# Fitting a minibinder to a PTS EIIA type-2 domain

How can a small protein cover an oily patch when positive charges surround it? This site on a bacterial PTS EIIA type-2 domain-containing protein posed that problem. Its leucines, alanines and isoleucine lay among arginines, whose charged tips can form salt bridges and whose long stems offer nonpolar surface.

Target sequence: MKLHAMLDEGLVLPGLEARDRAGVLREMAGTLAARHGGELDAGLLDKLLKREELGTTAIGHGVAVPHCRAAGLRSPALLLGLSRDGVAFEATDGKPSHVFFLLVSPEDNPGEGLRLLAAIAALTRACRTLASKLLKAPTPAAVLKALRAEEEKSCG

Starting binder, a helical protein of 72 residues: MKEELKEFIKIIKENKPEAQLVKIIMIDELSESFKDNEEIKKQLEKIKNVDFTDENVQEYIKEFEELIEKHQ

Predicted complex (target, then binder):
């Protein structure tokens, strides 16, 4: 499953303004909800905050995967956000997170969401410099091009 | 669901420090997906709390694969 195929330019935030964890989640959740035309419920931010309280989703190398499940969603929703300066996300390597894959999965059909989570993890392991490569891209289109290139290398 | 469990197995076979956090995140998601299967939930919790070594990870993978086949 290809992460870049789930994104378009409107689902890439190339310069998050938020400087803390709650702010990142708020900024990203708002954009994702707007793009899904009300299919995502009003409680999306609260679900993301509660999930993050259970334990960090910062998986290292500057990448975090904030995620939750939502009722009424028919297929997974994905948003890519970049923080140029980085945000403290409690990564085990002690470094800020710069690349955020916001993943919202259907409550009734979690399988595709789990595959996307695995795909994000596999990409981050295969490309330990993913964050630095994406941060060099100045526009949503350039970010998508860079993501596609890294996915095509890691998937063969 | 079997394909998602295969991807999880690939991640834990890697047995690297960065894979441990991914393991925990995926176990939490899988436990929710299998909330009605106590045997699978118990195995997931067992795996979550283990510090894997190259020697023990294969035994846990084998146990988990057998459990998946029993319920598939």
């Amino acid at each position: 499953m290809k992460l870049h195929a789930m994104l378009d330019e409107g689902l890439v935030l190339p310069g998050l303004e938020a400087r803390d964890r709650a702010g990142v989640l708020r900024e990203m959740a708002g954009t994702l909800a707007a793009r899904h035309g009300g299919e995502l419920d009003a409680g999306l931010l609260d679900k993301l905050l509660k999930r993050e309280e259970l334990g960090t989703t910062a998986i290292g190398h500057g990448v975090a995967v904030p995620h939750c499940r939502a009722a009424g969603l028919r297929s997974p929703a994905l948003l890519l956000g970049l923080s140029r300066d980085g945000v403290a996300f409690e990564a085990t390597d002690g470094k800020p997170s710069h690349v955020f894959f916001l993943l919202v999965s259907p409550e009734d059909n979690p399988g595709e969401g789990l595959r996307l989570l695995a795909a994000i993890a596999a990409l981050t392991r295969a490309c330990r410099t993913l964050a630095s490569k994406l941060l060099k891209a100045p526009t949503p289109a350039a970010v998508l091009k860079a993501l596609r290139a890294e996915e095509e290398k890691s998937c063969g | 669901m079997k394909e998602e469990l295969k991807e999880f197995i690939k991640i834990i076979k890697e047995n690297k420090p960065e894979a441990q956090l991914v393991k925990i995140i995926m176990i939490d998601e899988l436990s929710e997906s299998f909330k009605d299967n106590e045997e699978i939930k118990k195995q997931l919790e067992k795996i979550k709390n283990v510090d894997f070594t190259d020697e023990n990870v294969q035994e846990y993978i084998k146990e988990f694969e057998e459990l998946i086949e029993k319920h598939q």

All structures and outcomes here were computed from models of the interface, and none was measured. At each step a script mutated the best design so far, and the variant was compared with that design. Mutations were always in the binder, whose first two helices faced the target.

## 1. Position 3

The first step put glutamine in place of Glu3, a helix 1 residue that formed a salt bridge with the target's Arg115. Predicted binding was essentially unchanged, and the starting design was kept. Gln3 made no lasting target contact, suggesting that the bridge was dispensable, perhaps because the binder's Glu4 also paired with Arg115.

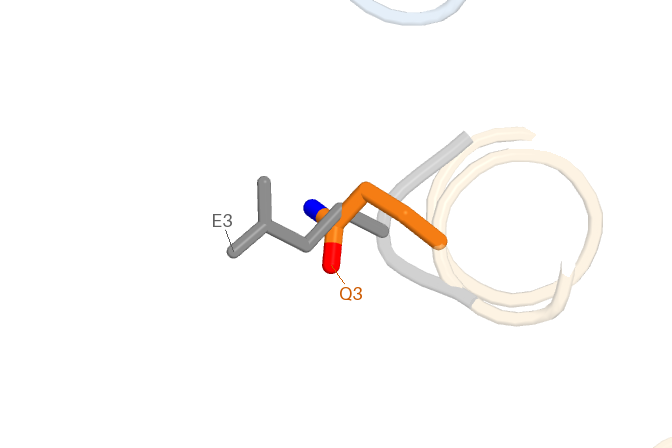
Glutamine in place of Glu3, with old side chain gray and new one orange; target residues, blue in these close-ups, are too distant to appear. These views use one predicted model apiece and draw its polar contacts as dashes; the text follows the consensus of the predictions, so the two can differ.

## 2. Positions 7 and 16

Aspartate went in place of Glu7, which rested against the target's Ala118, and arginine in place of Lys16, which lay near the target's Arg128. The pair was predicted to leave binding about the same and was not kept. Asp7 held Ala118 and gained a salt bridge to Arg115, but Arg16 sat near the like charges of the target's Arg125 and Arg128. Attraction and repulsion may have cancelled.

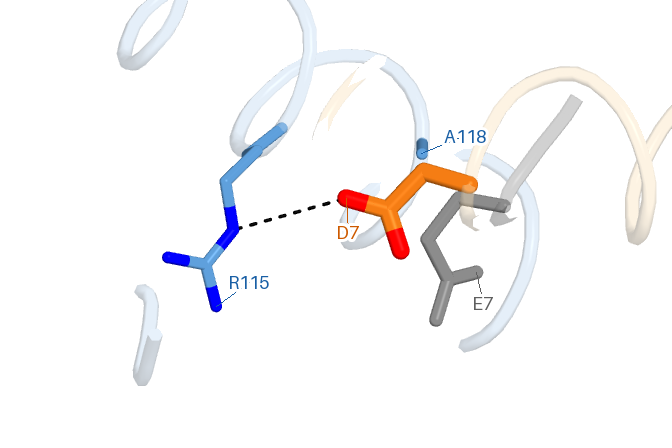
Aspartate in place of Glu7, with target Arg115 and Ala118.

## 3. Positions 14 and 26

Leucine was tried in place of both Glu14, which paired with the target's Arg125, and Met26, which touched the target's Leu117 and Ala118 from helix 2. No real change in binding was predicted, so neither stayed. The binder shifted, Leu14 lacked a stable partner, and Leu26 met the target's Leu114 and Leu117. One nonpolar side chain apparently could stand in for another at position 26.

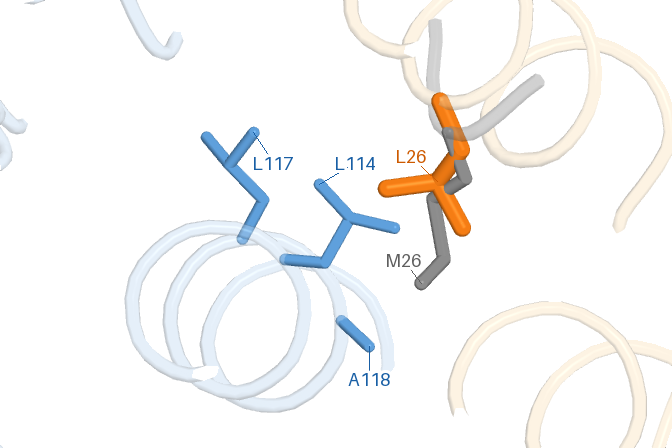
Leucine in place of Met26, with target Leu114, Leu117 and Ala118.

## 4. Positions 7 and 14

This step combined methionine in place of Glu7, beside the target's Ala118, with aspartate in place of Glu14, the partner of the target's Arg125. Modelled binding again held level, and the starting design remained. Met7 lay against the target's Arg115 and Ala118, while Asp14 preserved the salt bridge. The interface probably kept too much of its old chemistry to notice.

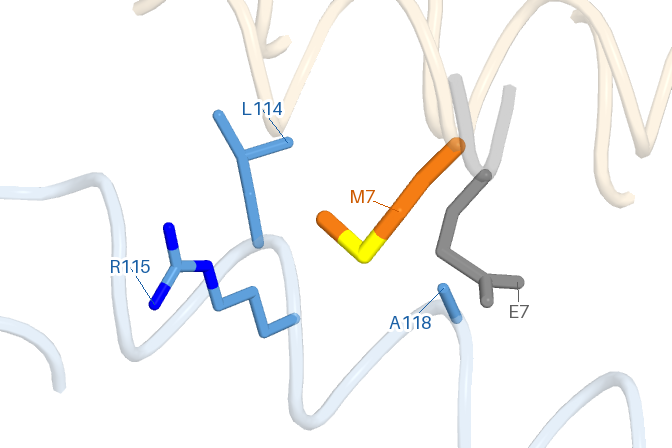
Methionine in place of Glu7, with target Leu114, Arg115 and Ala118.

## 5. Positions 4 and 28

Tyrosine went in place of Glu4, which touched the target's Leu114 and formed a salt bridge with Arg115. Isoleucine went in place of Asp28, which only grazed the target's Arg51. Together they were predicted to boost binding, and this became the best design so far.

Tyr4 lay against the target's Leu114 and Leu117, and Ile28 against its Arg51 and Leu54. Covering nonpolar surface plausibly repaid the lost salt bridge, although neither mutation could be credited separately.

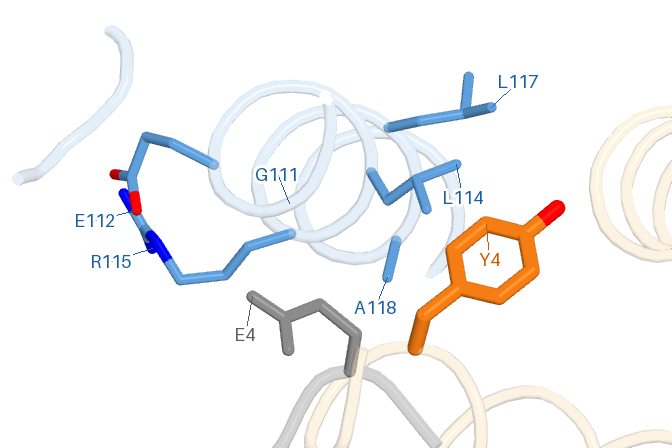
Tyrosine in place of Glu4, with target residues including Leu114, Arg115 and Leu117.

## 6. Positions 7 and 18

Next came leucine in place of Glu7, which now touched the target's Ala118 and Ala122 and paired with Arg125, and aspartate in place of Glu18, which paired with the target's Arg128. The combination was predicted to diminish binding and was dropped. The binder adopted a different pose, with Leu7 against the target's Gly111, Leu114 and Arg115, and Asp18 bridging to Arg125. That rearrangement obscured which mutation mattered.

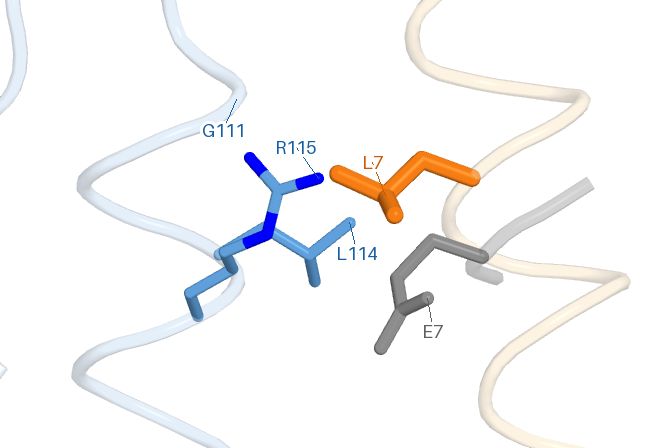
Leucine in place of Glu7, with target Gly111, Leu114 and Arg115.

## 7. Positions 7 and 28

Arginine was placed in place of Glu7, the partner of the target's Arg125, and tyrosine in place of Ile28, which leaned on the target's Arg51 and Leu54. These mutations were predicted to diminish binding sharply and were discarded. The binder could not be positioned reliably, leaving no trustworthy contacts. Repulsion between arginines and a poorly fitting ring were both possible causes.

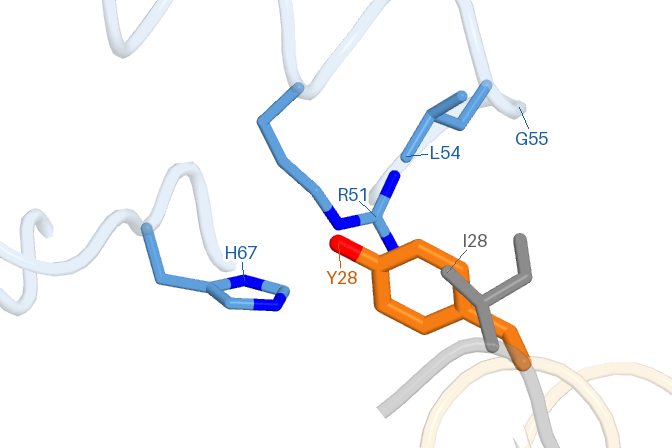
Tyrosine in place of Ile28, overlaid on the earlier pose, with target Arg51, Leu54, Gly55 and His67.

## 8. Positions 7 and 29

Glutamine in place of Glu7, still paired with the target's Arg125, accompanied phenylalanine in place of Glu29. That helix 2 glutamate bridged the target's Arg51 and Arg69, hydrogen-bonded to His67 and touched Leu114. The pair was expected to diminish binding, and was rejected. Its pose was uncertain, but removing two acids from among arginines was a plausible cost, and phenylalanine could not reproduce Glu29's polar bonds.

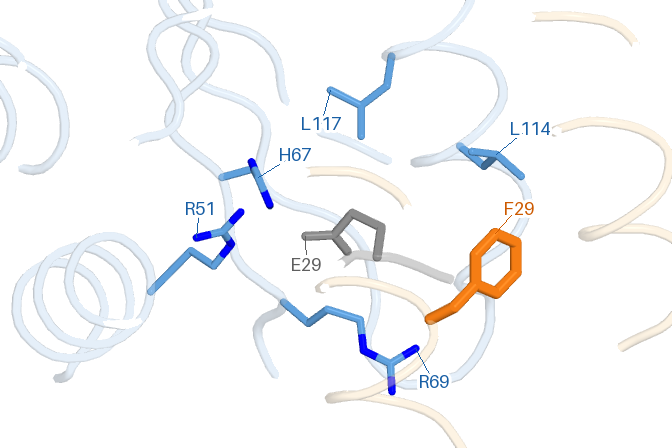
Phenylalanine in place of Glu29, with target residues including Arg51, His67 and Arg69.

## 9. Positions 14 and 28

Lysine went in place of Glu14, which paired with the target's Arg125, and asparagine in place of Ile28, which covered the target's Arg51 and Leu54. The prediction was diminished binding, so the step 5 design stood. No dependable pose emerged. Reversing a charge near arginine might have hurt, as might putting a polar amide beside leucine.

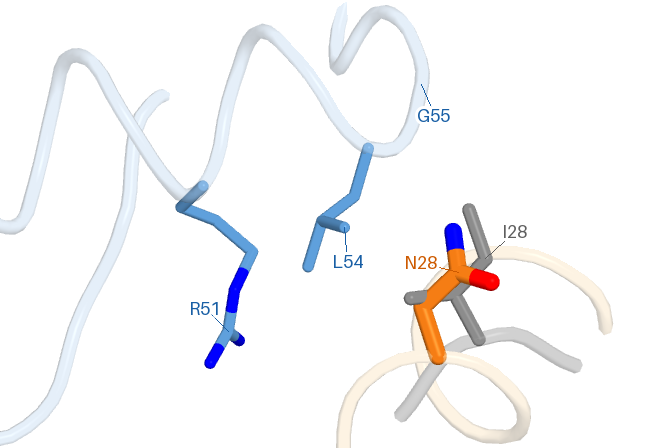
Asparagine in place of Ile28, with target Arg51, Leu54 and Gly55.

## 10. Position 29

The only mutation was aspartate in place of Glu29, whose target partners were Arg51, His67, Arg69 and Leu114. It was predicted to boost binding greatly, and the variant became the best design so far.

Asp29, one methylene shorter, kept the salt bridge to Arg51 and the hydrogen bond to His67 but let go of Arg69 and Leu114. The binder shifted, bringing its Tyr4 onto the target's Pro110 and its Glu7 onto the target's Gly111 and Arg115. Since Asp29 gained no partner itself, the shorter acid probably helped by letting the helices settle differently.

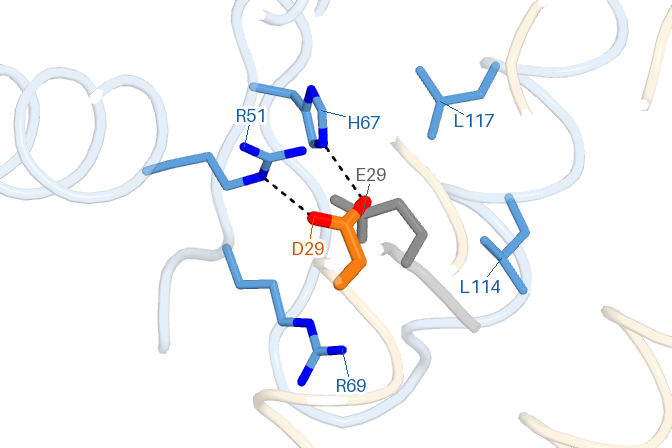
Aspartate in place of Glu29, with target residues including Arg51, His67 and Arg69.

## 11. Positions 19 and 22

In helix 2, asparagine went in place of Ala19, which had no regular target partner, and methionine in place of Val22, which touched the target's Ala121. The pair was predicted to diminish binding substantially and was not kept. Asn19 reached the target's Arg125, and Met22 its Ile59, Leu117 and Ala121. Meanwhile the binder's Leu21 lost Ala121 and its Ile25 lost Leu117, so the new contacts may have come at their neighbours' expense.

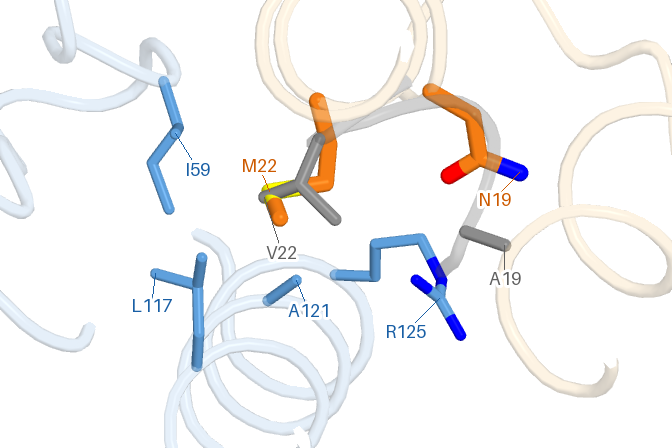
Methionine in place of Val22 and asparagine in place of Ala19, with target Ile59, Leu117, Ala121 and Arg125.

## 12. Positions 18 and 19

Asparagine in place of the unengaged Ala19 now came with lysine in place of Glu18, which lay against the target's Ala121, Ala122 and Arg125. This was predicted to diminish binding, and both were dropped. Lys18 made no persistent contact, perhaps repelled by Arg125, while Asn19 hydrogen-bonded to the backbone of the target's Ile59. Asparagine also suits helices less well than alanine, so either mutation could have contributed.

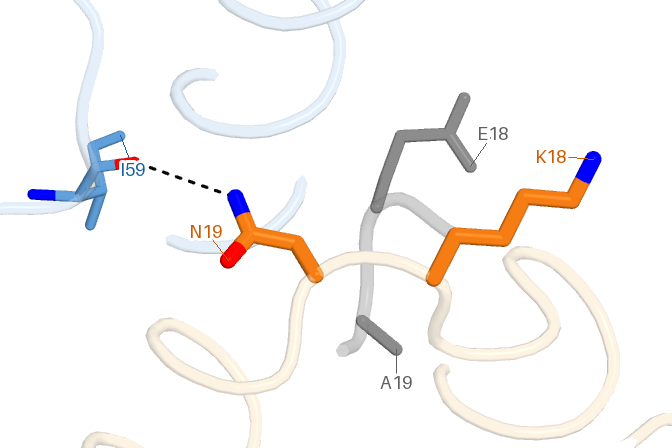
Lysine in place of Glu18 and asparagine in place of Ala19, with target Ile59.

## 13. Position 32

Lysine was tried in place of Glu32, a helix 2 residue resting on the target's Leu54. This single mutation was predicted to diminish binding severely and was rejected. Lys32 merely brushed the target's Arg69, and the binder moved, losing Tyr4's contact with target Pro110 and Glu7's salt bridge to target Arg115. A positive charge near Arg69 probably disturbed the seating of both helices.

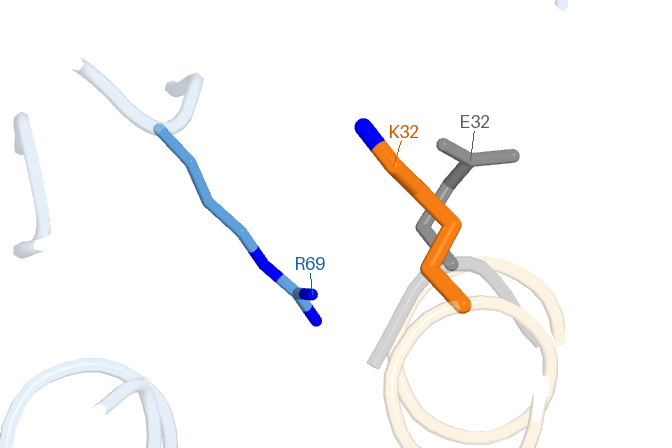
Lysine in place of Glu32, with target Arg69.

## 14. Positions 4 and 22

Glycine went in place of Tyr4, which covered the target's Pro110 and Leu114, and methionine in place of Val22, beside the target's Ala121. The models predicted greatly diminished binding, so the step 10 design stayed. Gly4 scarcely reached the target, while Met22 again touched target Ile59, Leu117 and Ala121. Glycine both uncovers surface and tends to loosen helices, making it a natural suspect.

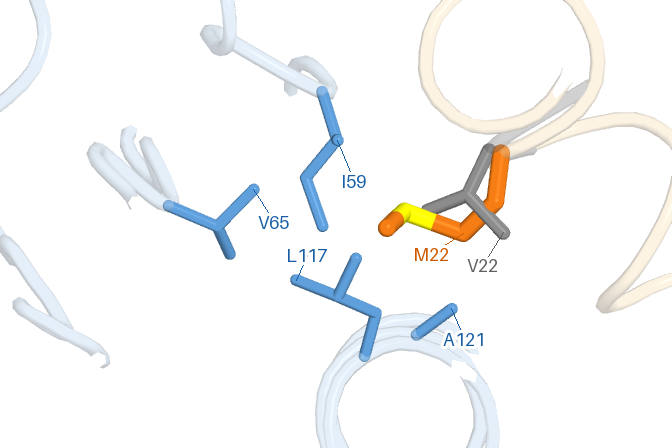
Methionine in place of Val22, with target Ile59, Val65, Leu117 and Ala121.

## 15. Position 22

Methionine in place of Val22, the neighbour of the target's Ala121, was then tested alone. It was predicted to leave binding roughly unchanged and was not adopted. Met22 added the target's Ile59 and Leu117 while the binder's Ile25 lost Leu117, apparently an even trade. The large losses in steps 11 and 14 therefore pointed to Asn19 and Gly4, whether alone or in combination with methionine.

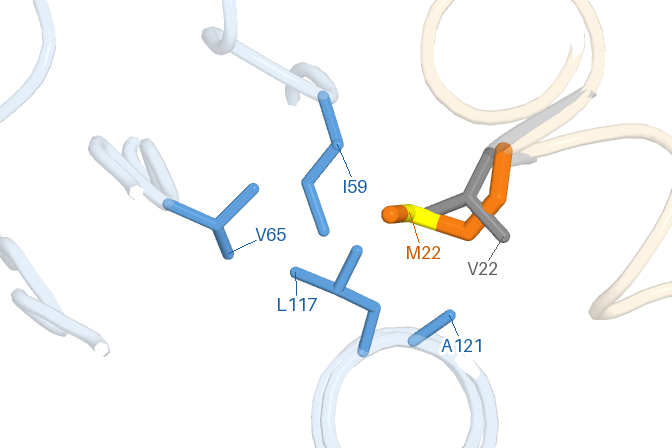
Methionine in place of Val22, with target Ile59, Val65, Leu117 and Ala121.

## 16. Position 41

In helix 3, valine went in place of Lys41, which had no sustained contact with the target. Predicted binding hardly moved, and the mutation was left out. Val41 found no partner either, as expected for a position away from the interface.

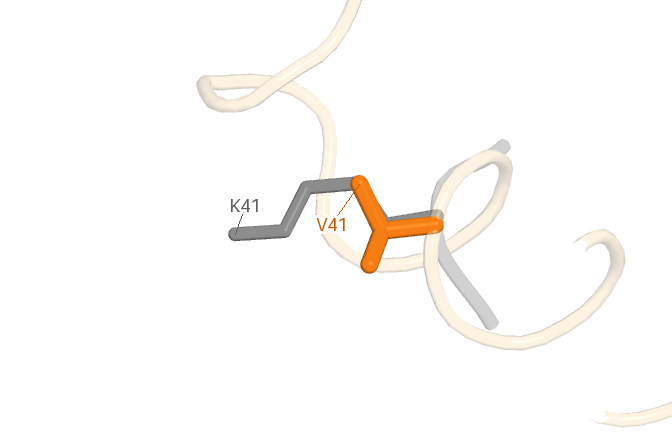
Valine in place of Lys41, with no target residue near enough to be drawn.

## 17. Position 28

Tyrosine in place of Ile28, which touched the target's Arg51 and Leu54, returned as a lone mutation. It was predicted to diminish binding markedly and was discarded. Tyr28 met the target's Leu54 and Gly55 but missed Arg51, and the binder's Ile11 and Val22 lost target Ala118 and Ala121, respectively. The ring probably fitted less well than compact isoleucine, which might also explain step 7.

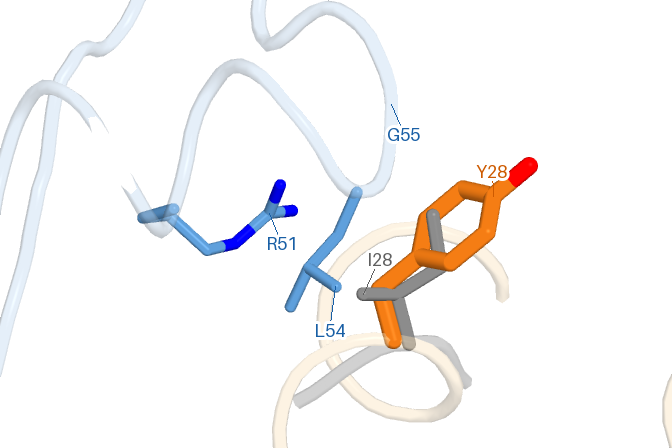
Tyrosine in place of Ile28, with target Arg51, Leu54 and Gly55.

## 18. Positions 11 and 28

Glycine went in place of Ile11, which touched the target's Leu114 and Ala118 from helix 1, and glutamate in place of Ile28, beside the target's Arg51 and Leu54. The pair was predicted to diminish binding steeply and was not kept. No pose was credible enough to interpret. Losing two nonpolar anchors was a likely cause, though their shares could not be separated.

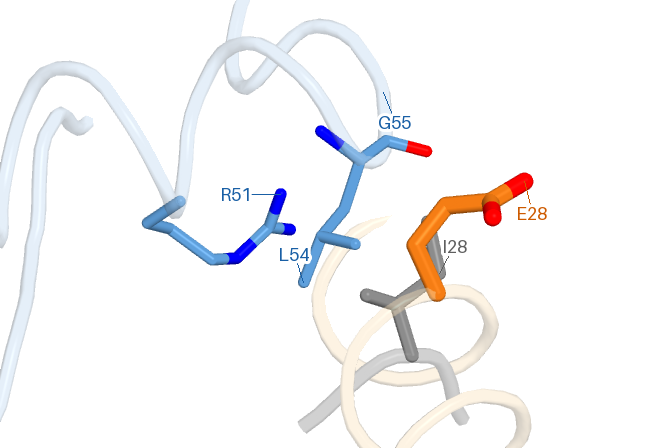
Glutamate in place of Ile28, with target Arg51, Leu54 and Gly55.

## The resulting design

The best design overall came from step 10, carrying tyrosine in place of Glu4, isoleucine in place of Asp28 and aspartate in place of Glu29. Its interface was modelled with confidence, and its predicted binding was far stronger than that of the start.

Final sequence: MKEYLKEFIKIIKENKPEAQLVKIIMIIDLSESFKDNEEIKKQLEKIKNVDFTDENVQEYIKEFEELIEKHQ

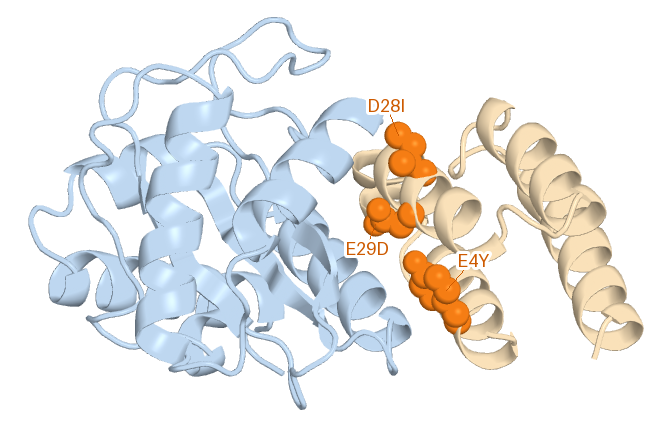
The whole final complex, with the target pale blue, the binder pale orange and the mutated side chains as orange spheres.

## What this target wants from a binder

The predictions favored nonpolar cover across the site. In helix 1, the binder's Tyr4 and Ile11 covered the target's Pro110, Leu114 and Ala118. In helix 2, Leu21, Val22, Ile25 and Met26 met the target's Thr57, Ile59, Leu114, Leu117 and Ala121. Position 22 accepted valine or methionine, whereas position 28, against the target's Arg51 and Leu54, strongly preferred isoleucine to tyrosine.

Around that patch, the models favored acids of suitable reach. The clearest case was the binder's Asp29, which engaged the target's Arg51 and His67 and far outperformed glutamate. The binder's Glu7 paired with target Arg115, its Glu18 lay by target Arg125, its Glu32 rested on target Leu54, and its Ser33 hydrogen-bonded to target Arg69.

The predictions argued most directly against lysine at binder position 32 and tyrosine at 28. Paired mutations also cast doubt on positive charges at 7, 14 and 18, glycine at 4 and 11, asparagine at 19, polar residues at 28 and phenylalanine at 29. Overall, they favored well-fitted nonpolar side chains bordered by acids, with no added positive charge facing the target's arginines.